A tyrosine on one helix, with a lysine and an aspartate about a turn away and methionine, asparagine and isoleucine further along, marks the site considered here. It belongs to a helix-turn-helix domain protein, and the binder is a nanobody. Every structure and outcome below is computed, and none is measured.

Target sequence: MAMGVHPLNKDKFYKAMNLYISGQVSQVKAAKIAGCSKPTFLKYANKIYGGEELPDNLWGKKND

Starting nanobody: QVQLVESGGGLVQAGGSLRLSCAASGSISSYLLTGWYRQAPGKQRELVAAINRDGTIKYADSVKGRFTLSRDNAKNTVYLQMNSLKPEDTAVYYCNVYSRPRYWGQGTQVTVSS

In silico complex, binder last:
């Protein structure tokens, strides 16, 4: 499983989130699609549902 | 920039109904989540109901079976039908869209008297 040492990929994360919110994938599958651990995925999923905005520093740099 | 205009709040007796509307200035179908949050005095803002891009709706447990969220993409509007209202539902209700960044409406007061 991907661990928190890697930046999250924005497109993969939101694809995973959309599938998870719609009930199409499990927590484990959503985390795998997002490229992170299940606890990390759930932390950010709970923030989104709770009305919080995710910080931009979660994503990897482009052209670094 | 997204502007959100809430309407439909007011004073209602317990057991009554209200319908909240939120009109968005942009294309509502493009947002990851769109929905309603509420905040009672001295409490944290909490989710009431949200609909994702695919049309799947999540409700807070405290409102399931009583509240219904719907979306009209042609009118860029979401609705919250609130039935069987309880005094505990008294709060300011905020419309919200999430697509980076998150946008909030001004809020509309709902007061449920016993």
């Amino acid at each position: 499983m991907a661990m928190g040492v890697h930046p999250l990929n924005k497109d993969k994360f939101y694809k995973a989130m959309n599938l998870y919110i719609s009930g199409q994938v499990s927590q484990v599958k959503a985390a795998k699609i997002a490229g992170c651990s299940k606890p990390t995925f759930l932390k950010y999923a709970n923030k989104i549902y709770g009305g919080e905005e995710l910080p931009d520093n979660l994503w990897g740099k482009k052209n670094d | 920039q997204v502007q959100l205009v809430e309407s439909g709040g007011g004073l209602v007796q317990a057991g009554g109904s209200l319908r909240l509307s939120c009109a968005a200035s942009g294309s509502i179908s493009s947002y990851l989540l769109t929905g309603w949050y509420r905040q009672a005095p001295g409490k944290q803002r909490e989710l009431v109901a949200a609909i994702n891009r695919d049309g799947t709706i999540k409700y807070a447990d405290s409102v399931k079976g009583r509240f219904t969220l719907s979306r009209d993409n042609a009118k860029n509007t979401v609705y919250l039908q609130m039935n069987s209202l309880k005094p505990e539902d008294t709060a300011v209700y905020y419309c919200n869209v999430y697509s980076r960044p998150r946008y909030w409406g001004q809020g509309t007061q709902v007061t449920v008297s016993s």

Residues are numbered sequentially along each chain, with no antibody scheme. All edits are in the nanobody, and each round is compared with the current lead, the best design so far. At first that is the starting design, which has no reliable modelled placement on the target.

What does N52→A + Y98→K + R102→S do? It gives a predicted loss. The edits remove an amide from CDR2, and an aromatic ring and an arginine from CDR3. Neither design settles on the target, so contacts cannot explain the difference.

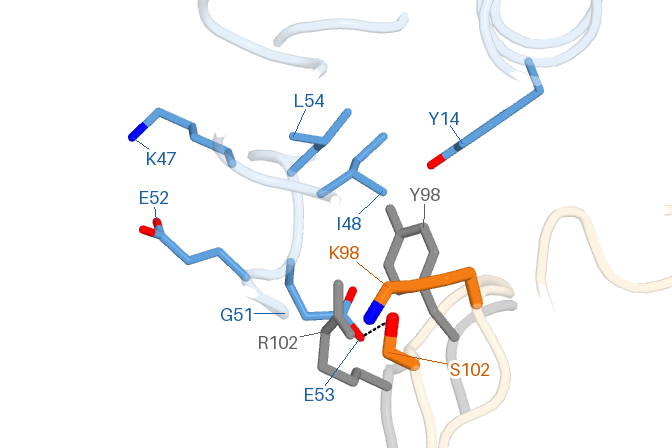
Y98→K + R102→S near target Y14, I48 and E52, with old side chains gray, new ones orange and target residues blue. Throughout, dashed lines are the polar contacts of just the one model drawn; the text counts only contacts that most of the models share.

How does L32→I + Y98→R + R100→K fare? Computed binding goes down. The changes at 32 in CDR1 and 100 in CDR3 are conservative, while 98 trades a ring for a charge. Again there is no dependable structure to interpret.

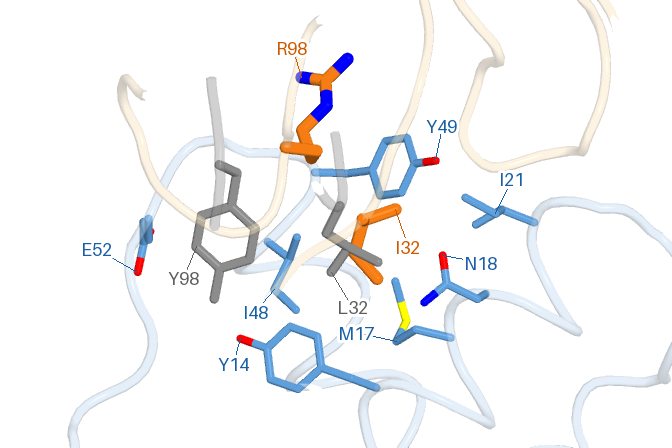
L32→I + Y98→R near target Y14, M17, I21 and I48.

What happens with R53→K in CDR2? The predicted gain is large, and this becomes the current lead. The nanobody now takes a definite position, with its K53 against the target's N18. Lysine keeps the positive charge with a slimmer tip and may fit more easily, though that contact hardly explains so big a change.

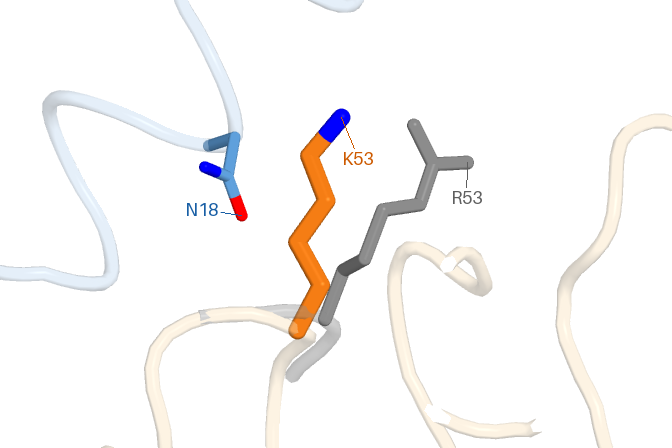
R53→K beside target N18.

What follows from L32→A + D54→E + Y98→N? The modelled interaction gets much weaker, and the placement becomes uncertain. In the current lead, L32 rests on the target's Y14, M17, N18, I21 and I48, while D54 hydrogen-bonds to target N18 and S22. The nanobody's Y98 bonds to target Y14 and presses against both it and I48. Smaller residues at 32 and 98 probably leave this largely hydrophobic patch uncovered, but the edits cannot be judged separately.

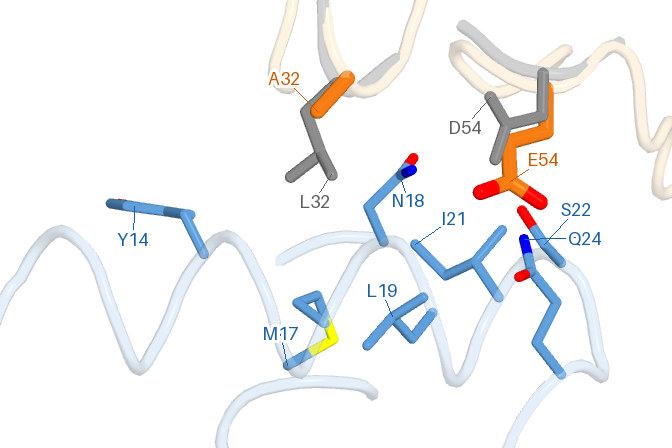
L32→A + D54→E laid onto the earlier pose, near target Y14, N18, I21 and S22.

How about N52→I + T56→V + R102→E? This is predicted to diminish binding greatly, leaving no trustworthy pose. The nanobody's N52 had hydrogen-bonded to target N18 and S22, which isoleucine's side chain cannot do, and T56 had only grazed the target. R102 had bonded to the backbone of target I48 and E52, so glutamate there may be repelled by the target's acidic loop.

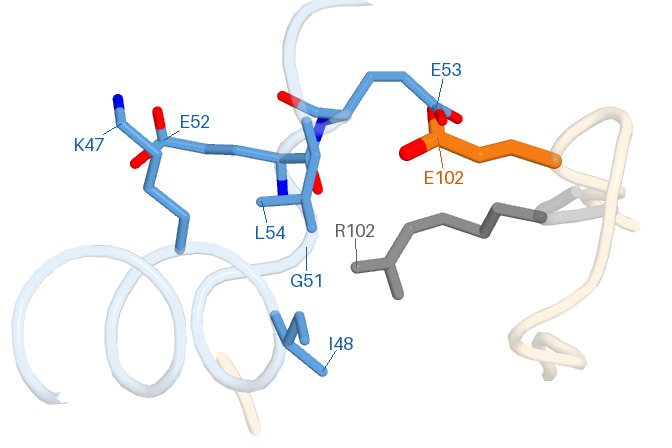
R102→E laid onto the earlier pose, near target I48, G51, E52 and E53.

And T56→V alone? Computed binding goes up, and the edit joins K53 in the current lead. Threonine only brushed the target's I21 and S22, whereas valine sits firmly against S22. Replacing a hydroxyl with a methyl keeps the shape and seems to suit a spot that calls for packing.

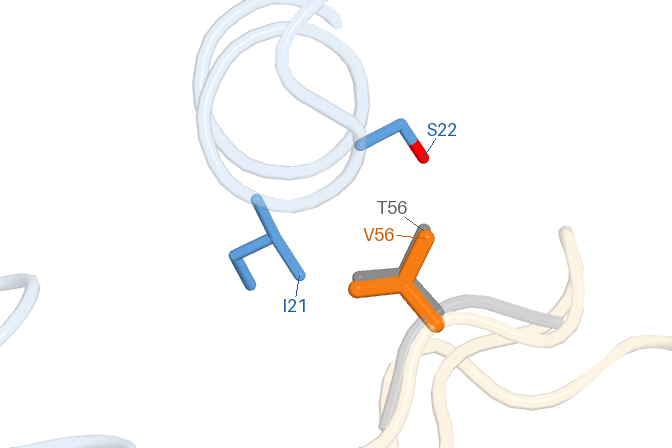
T56→V beside target I21 and S22.

What does D54→V do nearby in CDR2? It brings a large predicted loss. Valine still touches the target's S22 but cannot make aspartate's hydrogen bonds to N18 and S22. Despite new contacts with target I21, the nanobody's L32 also comes away from target Y14, M17 and I48. Those polar bonds probably help hold the loops in register.

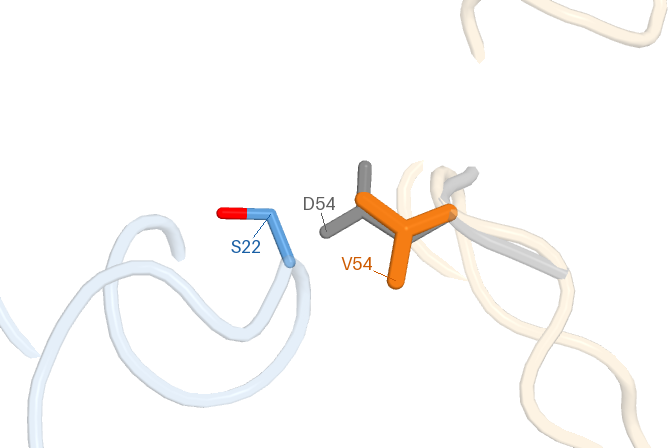
D54→V beside target S22, with the old binder laid onto the new pose.

What comes of R102→H? The modelled interaction gets weaker. Histidine keeps the hydrogen bonds to the backbone of target I48 and E52, packs more broadly and adds a main-chain bond to target E53. However, the nanobody's R100 loses its salt bridge to target D11 and approaches the like-charged K10, while L32 leaves target I48. These costs may outweigh the local improvement.

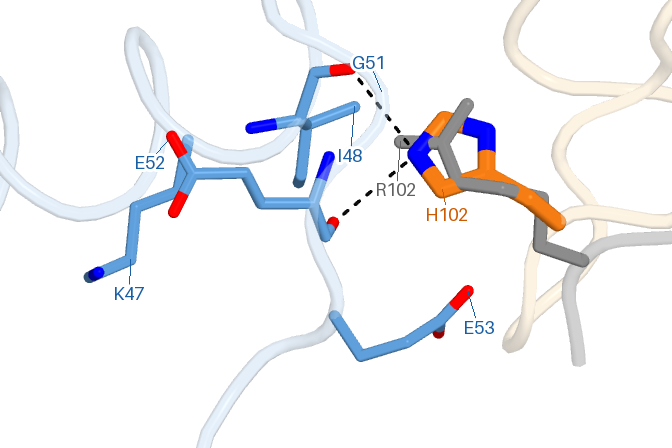
R102→H among target I48, G51, E52 and E53.

Where does K58→I + Y98→M + R102→H lead? Computed binding drops sharply, and no reliable pose remains. In CDR2, K58 had lain against the target's Y49. Methionine at 98 offers neither the ring nor the hydroxyl that engaged target Y14, which is one plausible cause among these edits.

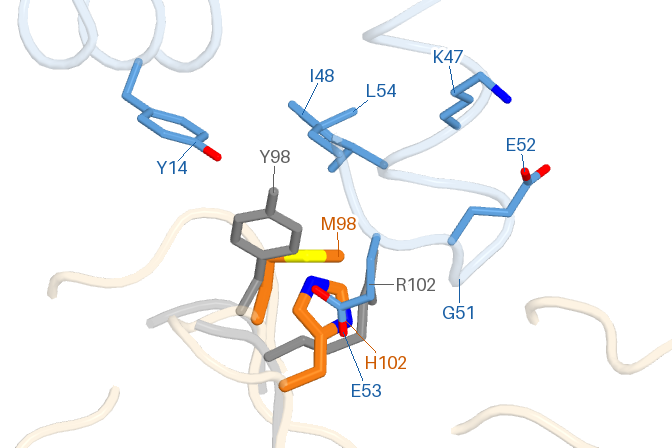
Y98→M + R102→H laid onto the earlier pose, near target Y14, I48 and E52.

What is the effect of V56→T + Y98→L + R102→S? The predicted loss is large, and the nanobody no longer finds a settled position. Threonine undoes the earlier gain at target S22, leucine's side chain cannot hydrogen-bond to target Y14, and serine is probably too short to replace arginine's backbone contacts.

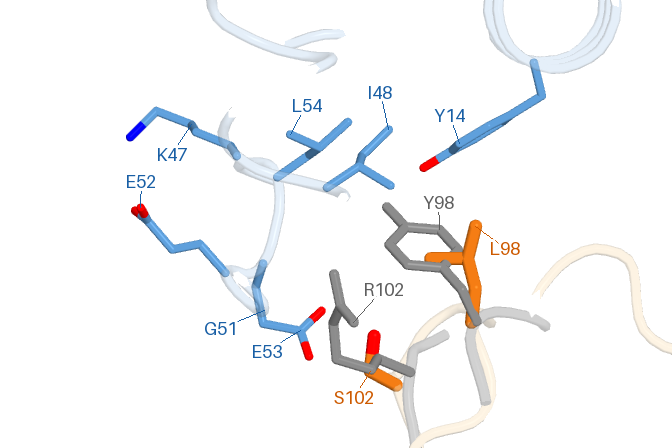
Y98→L + R102→S laid onto the earlier pose, near target Y14, I48 and E52.

How does L32→Y perform? It is predicted to diminish binding. Leucine nestled among the target's Y14, M17, N18 and I48, but tyrosine instead touches and hydrogen-bonds to target K10. The whole pose shifts, breaking the bonds from framework Y37 to the backbone of target I48 and from N52 to target S22. The ring appears too bulky for leucine's place.

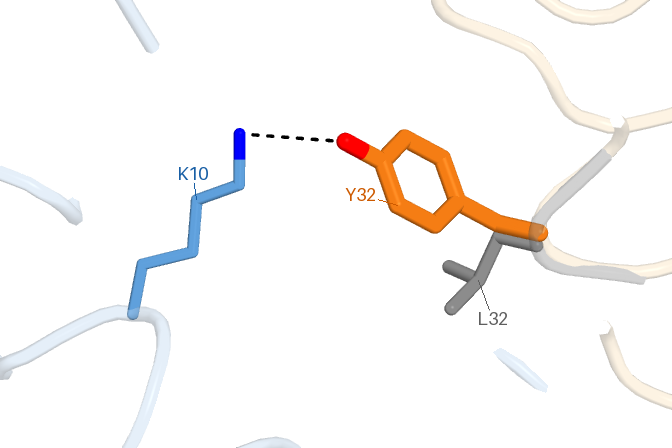
L32→Y beside target K10, with the old binder laid onto the new pose.

What about N52→S + D54→V + Y98→L? The modelled interaction gets far weaker. S52 and V54 still touch the target's I21 and S22 respectively, but both positions lose their hydrogen bonds to N18 and S22. L98 gives up target Y14 and scarcely reaches I48. Since D54→V was costly alone, this says little about serine at 52.

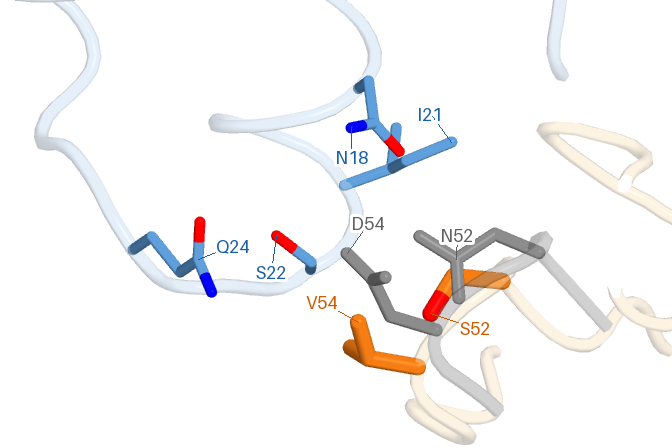
N52→S + D54→V near target N18, I21, S22 and Q24.

What results from L33→Y + K53→S + K58→M? Computed binding falls steeply, with no dependable placement. The nanobody's L33 in CDR1 and K58 had both leaned on target Y49, and K53 on target N18. A ring at 33 may crowd Y49, and serine may fall short of N18, but neither idea is tested alone.

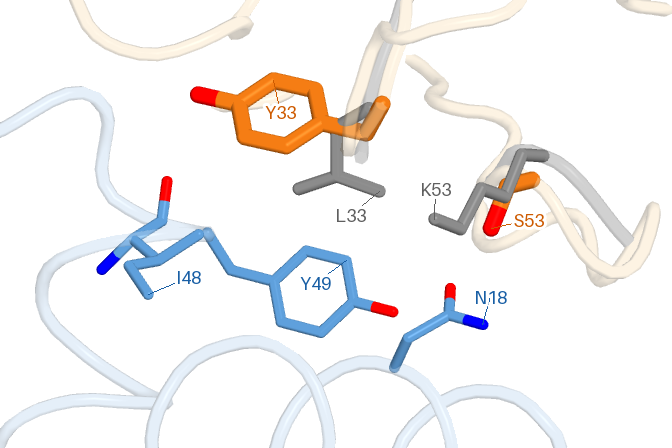
L33→Y + K53→S laid onto the earlier pose, near target N18, I48 and Y49.

How does L32→V + Y98→V + R102→N turn out? It produces a large predicted loss and an uncertain pose. All the new side chains are shorter than the old. The valines probably cover less of the target's Y14 and I48, and asparagine may not reach the backbone that arginine held.

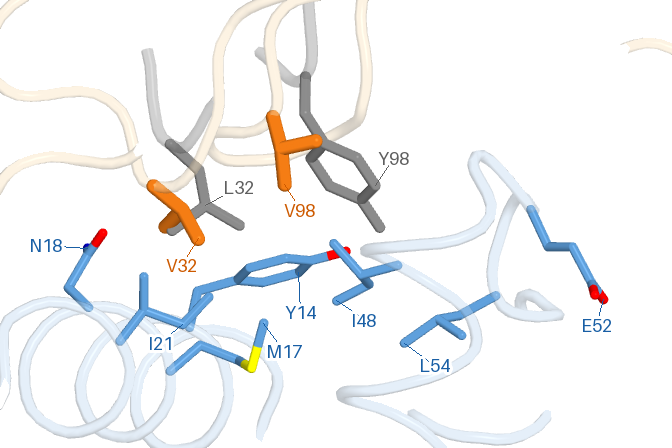
L32→V + Y98→V near target Y14, M17, I21 and I48.

What does N52→S + P101→R + R102→H do? It is predicted to boost binding greatly and becomes the current lead. S52 stays against the target's I21 without asparagine's hydrogen bonds, and the nanobody's K53 and D54 lose their links to target N18. H102 keeps the backbone bonds to target I48 and E52, packs along I48, G51, E52 and E53, and adds a main-chain bond to E53.

In CDR3, P101 made no steady contact, and R101 only skims target E53. Removing proline may free the loop, and the added charge may suit the acidic surroundings. Histidine alone was unfavorable, so the gain seems to depend on its companions, and no single edit can take the credit.

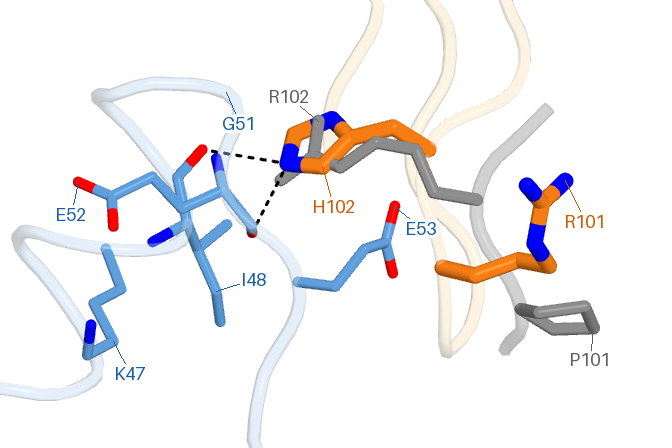
P101→R + R102→H near target I48, G51, E52 and E53.

What happens with H102→S? Computed binding goes down. Serine retains the main-chain bond to target E53 but loses histidine's packing and its bonds to the backbone of target I48 and E52. Framework Y37 also loses its bond to target I48. In this setting, the larger side chain appears to help anchor CDR3.

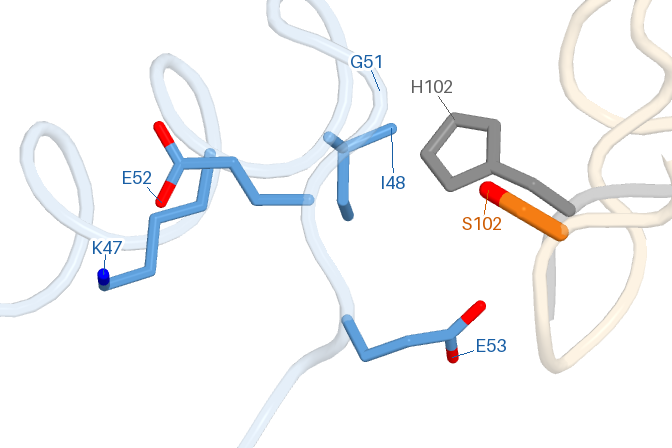
H102→S among target I48, G51, E52 and E53.

And L32→T + S52→N + H102→R? The modelled interaction gets much weaker. T32 hydrogen-bonds to the target's N18 but abandons Y14 and M17. N52 bonds to the backbone of target I21, while the neighboring D54 loses its bond to target S22 and V56 its packing there. R102 keeps only its hold on target I48 and G51. The new polar bonds apparently fail to repay what is lost.

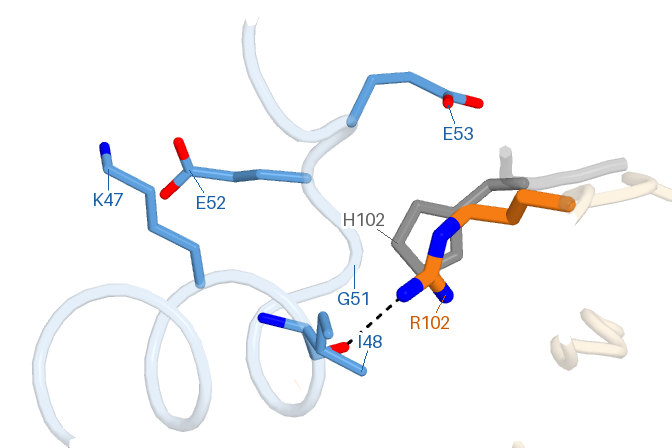
H102→R among target I48, G51, E52 and E53.

The best design overall carries N52→S + R53→K + T56→V + P101→R + R102→H. It shows a large predicted gain over the start, with a confidently modelled interface.

Final nanobody: QVQLVESGGGLVQAGGSLRLSCAASGSISSYLLTGWYRQAPGKQRELVAAISKDGVIKYADSVKGRFTLSRDNAKNTVYLQMNSLKPEDTAVYYCNVYSRRHYWGQGTQVTVSS

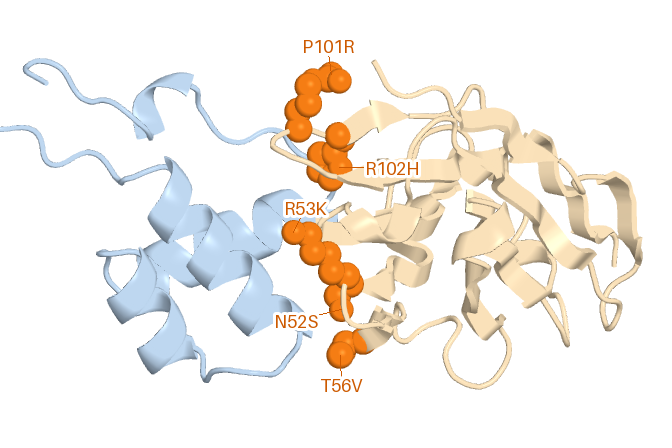
The final complex, with the target pale blue, the nanobody pale orange and side chains that differ from the start as orange spheres.

For this target, the predictions favor covering the helical face around Y14, M17 and I21 with well-fitted side chains. That means leucine at nanobody position 32 and tyrosine at 98, which packs on target Y14 and I48 and hydrogen-bonds to Y14. Every variant replacing Y98 fares worse, though it is never changed alone. In CDR2, they favor lysine over arginine at 53, aspartate at 54 to bond with target S22 and Q24, and valine at 56 to pack on S22.

Around the target's Y49, the nanobody's L33, L47 and K58 supply packing, while Y37 bonds to the target backbone and W104 rests on target G51. Histidine at 102 grips the adjoining loop, but is favored only in the design that also has S52 and R101. The predictions argue against a bulky ring at 32, valine in place of aspartate at 54 and a small side chain at 102, and they suggest caution about shrinking 32 or giving up the tyrosine at 98.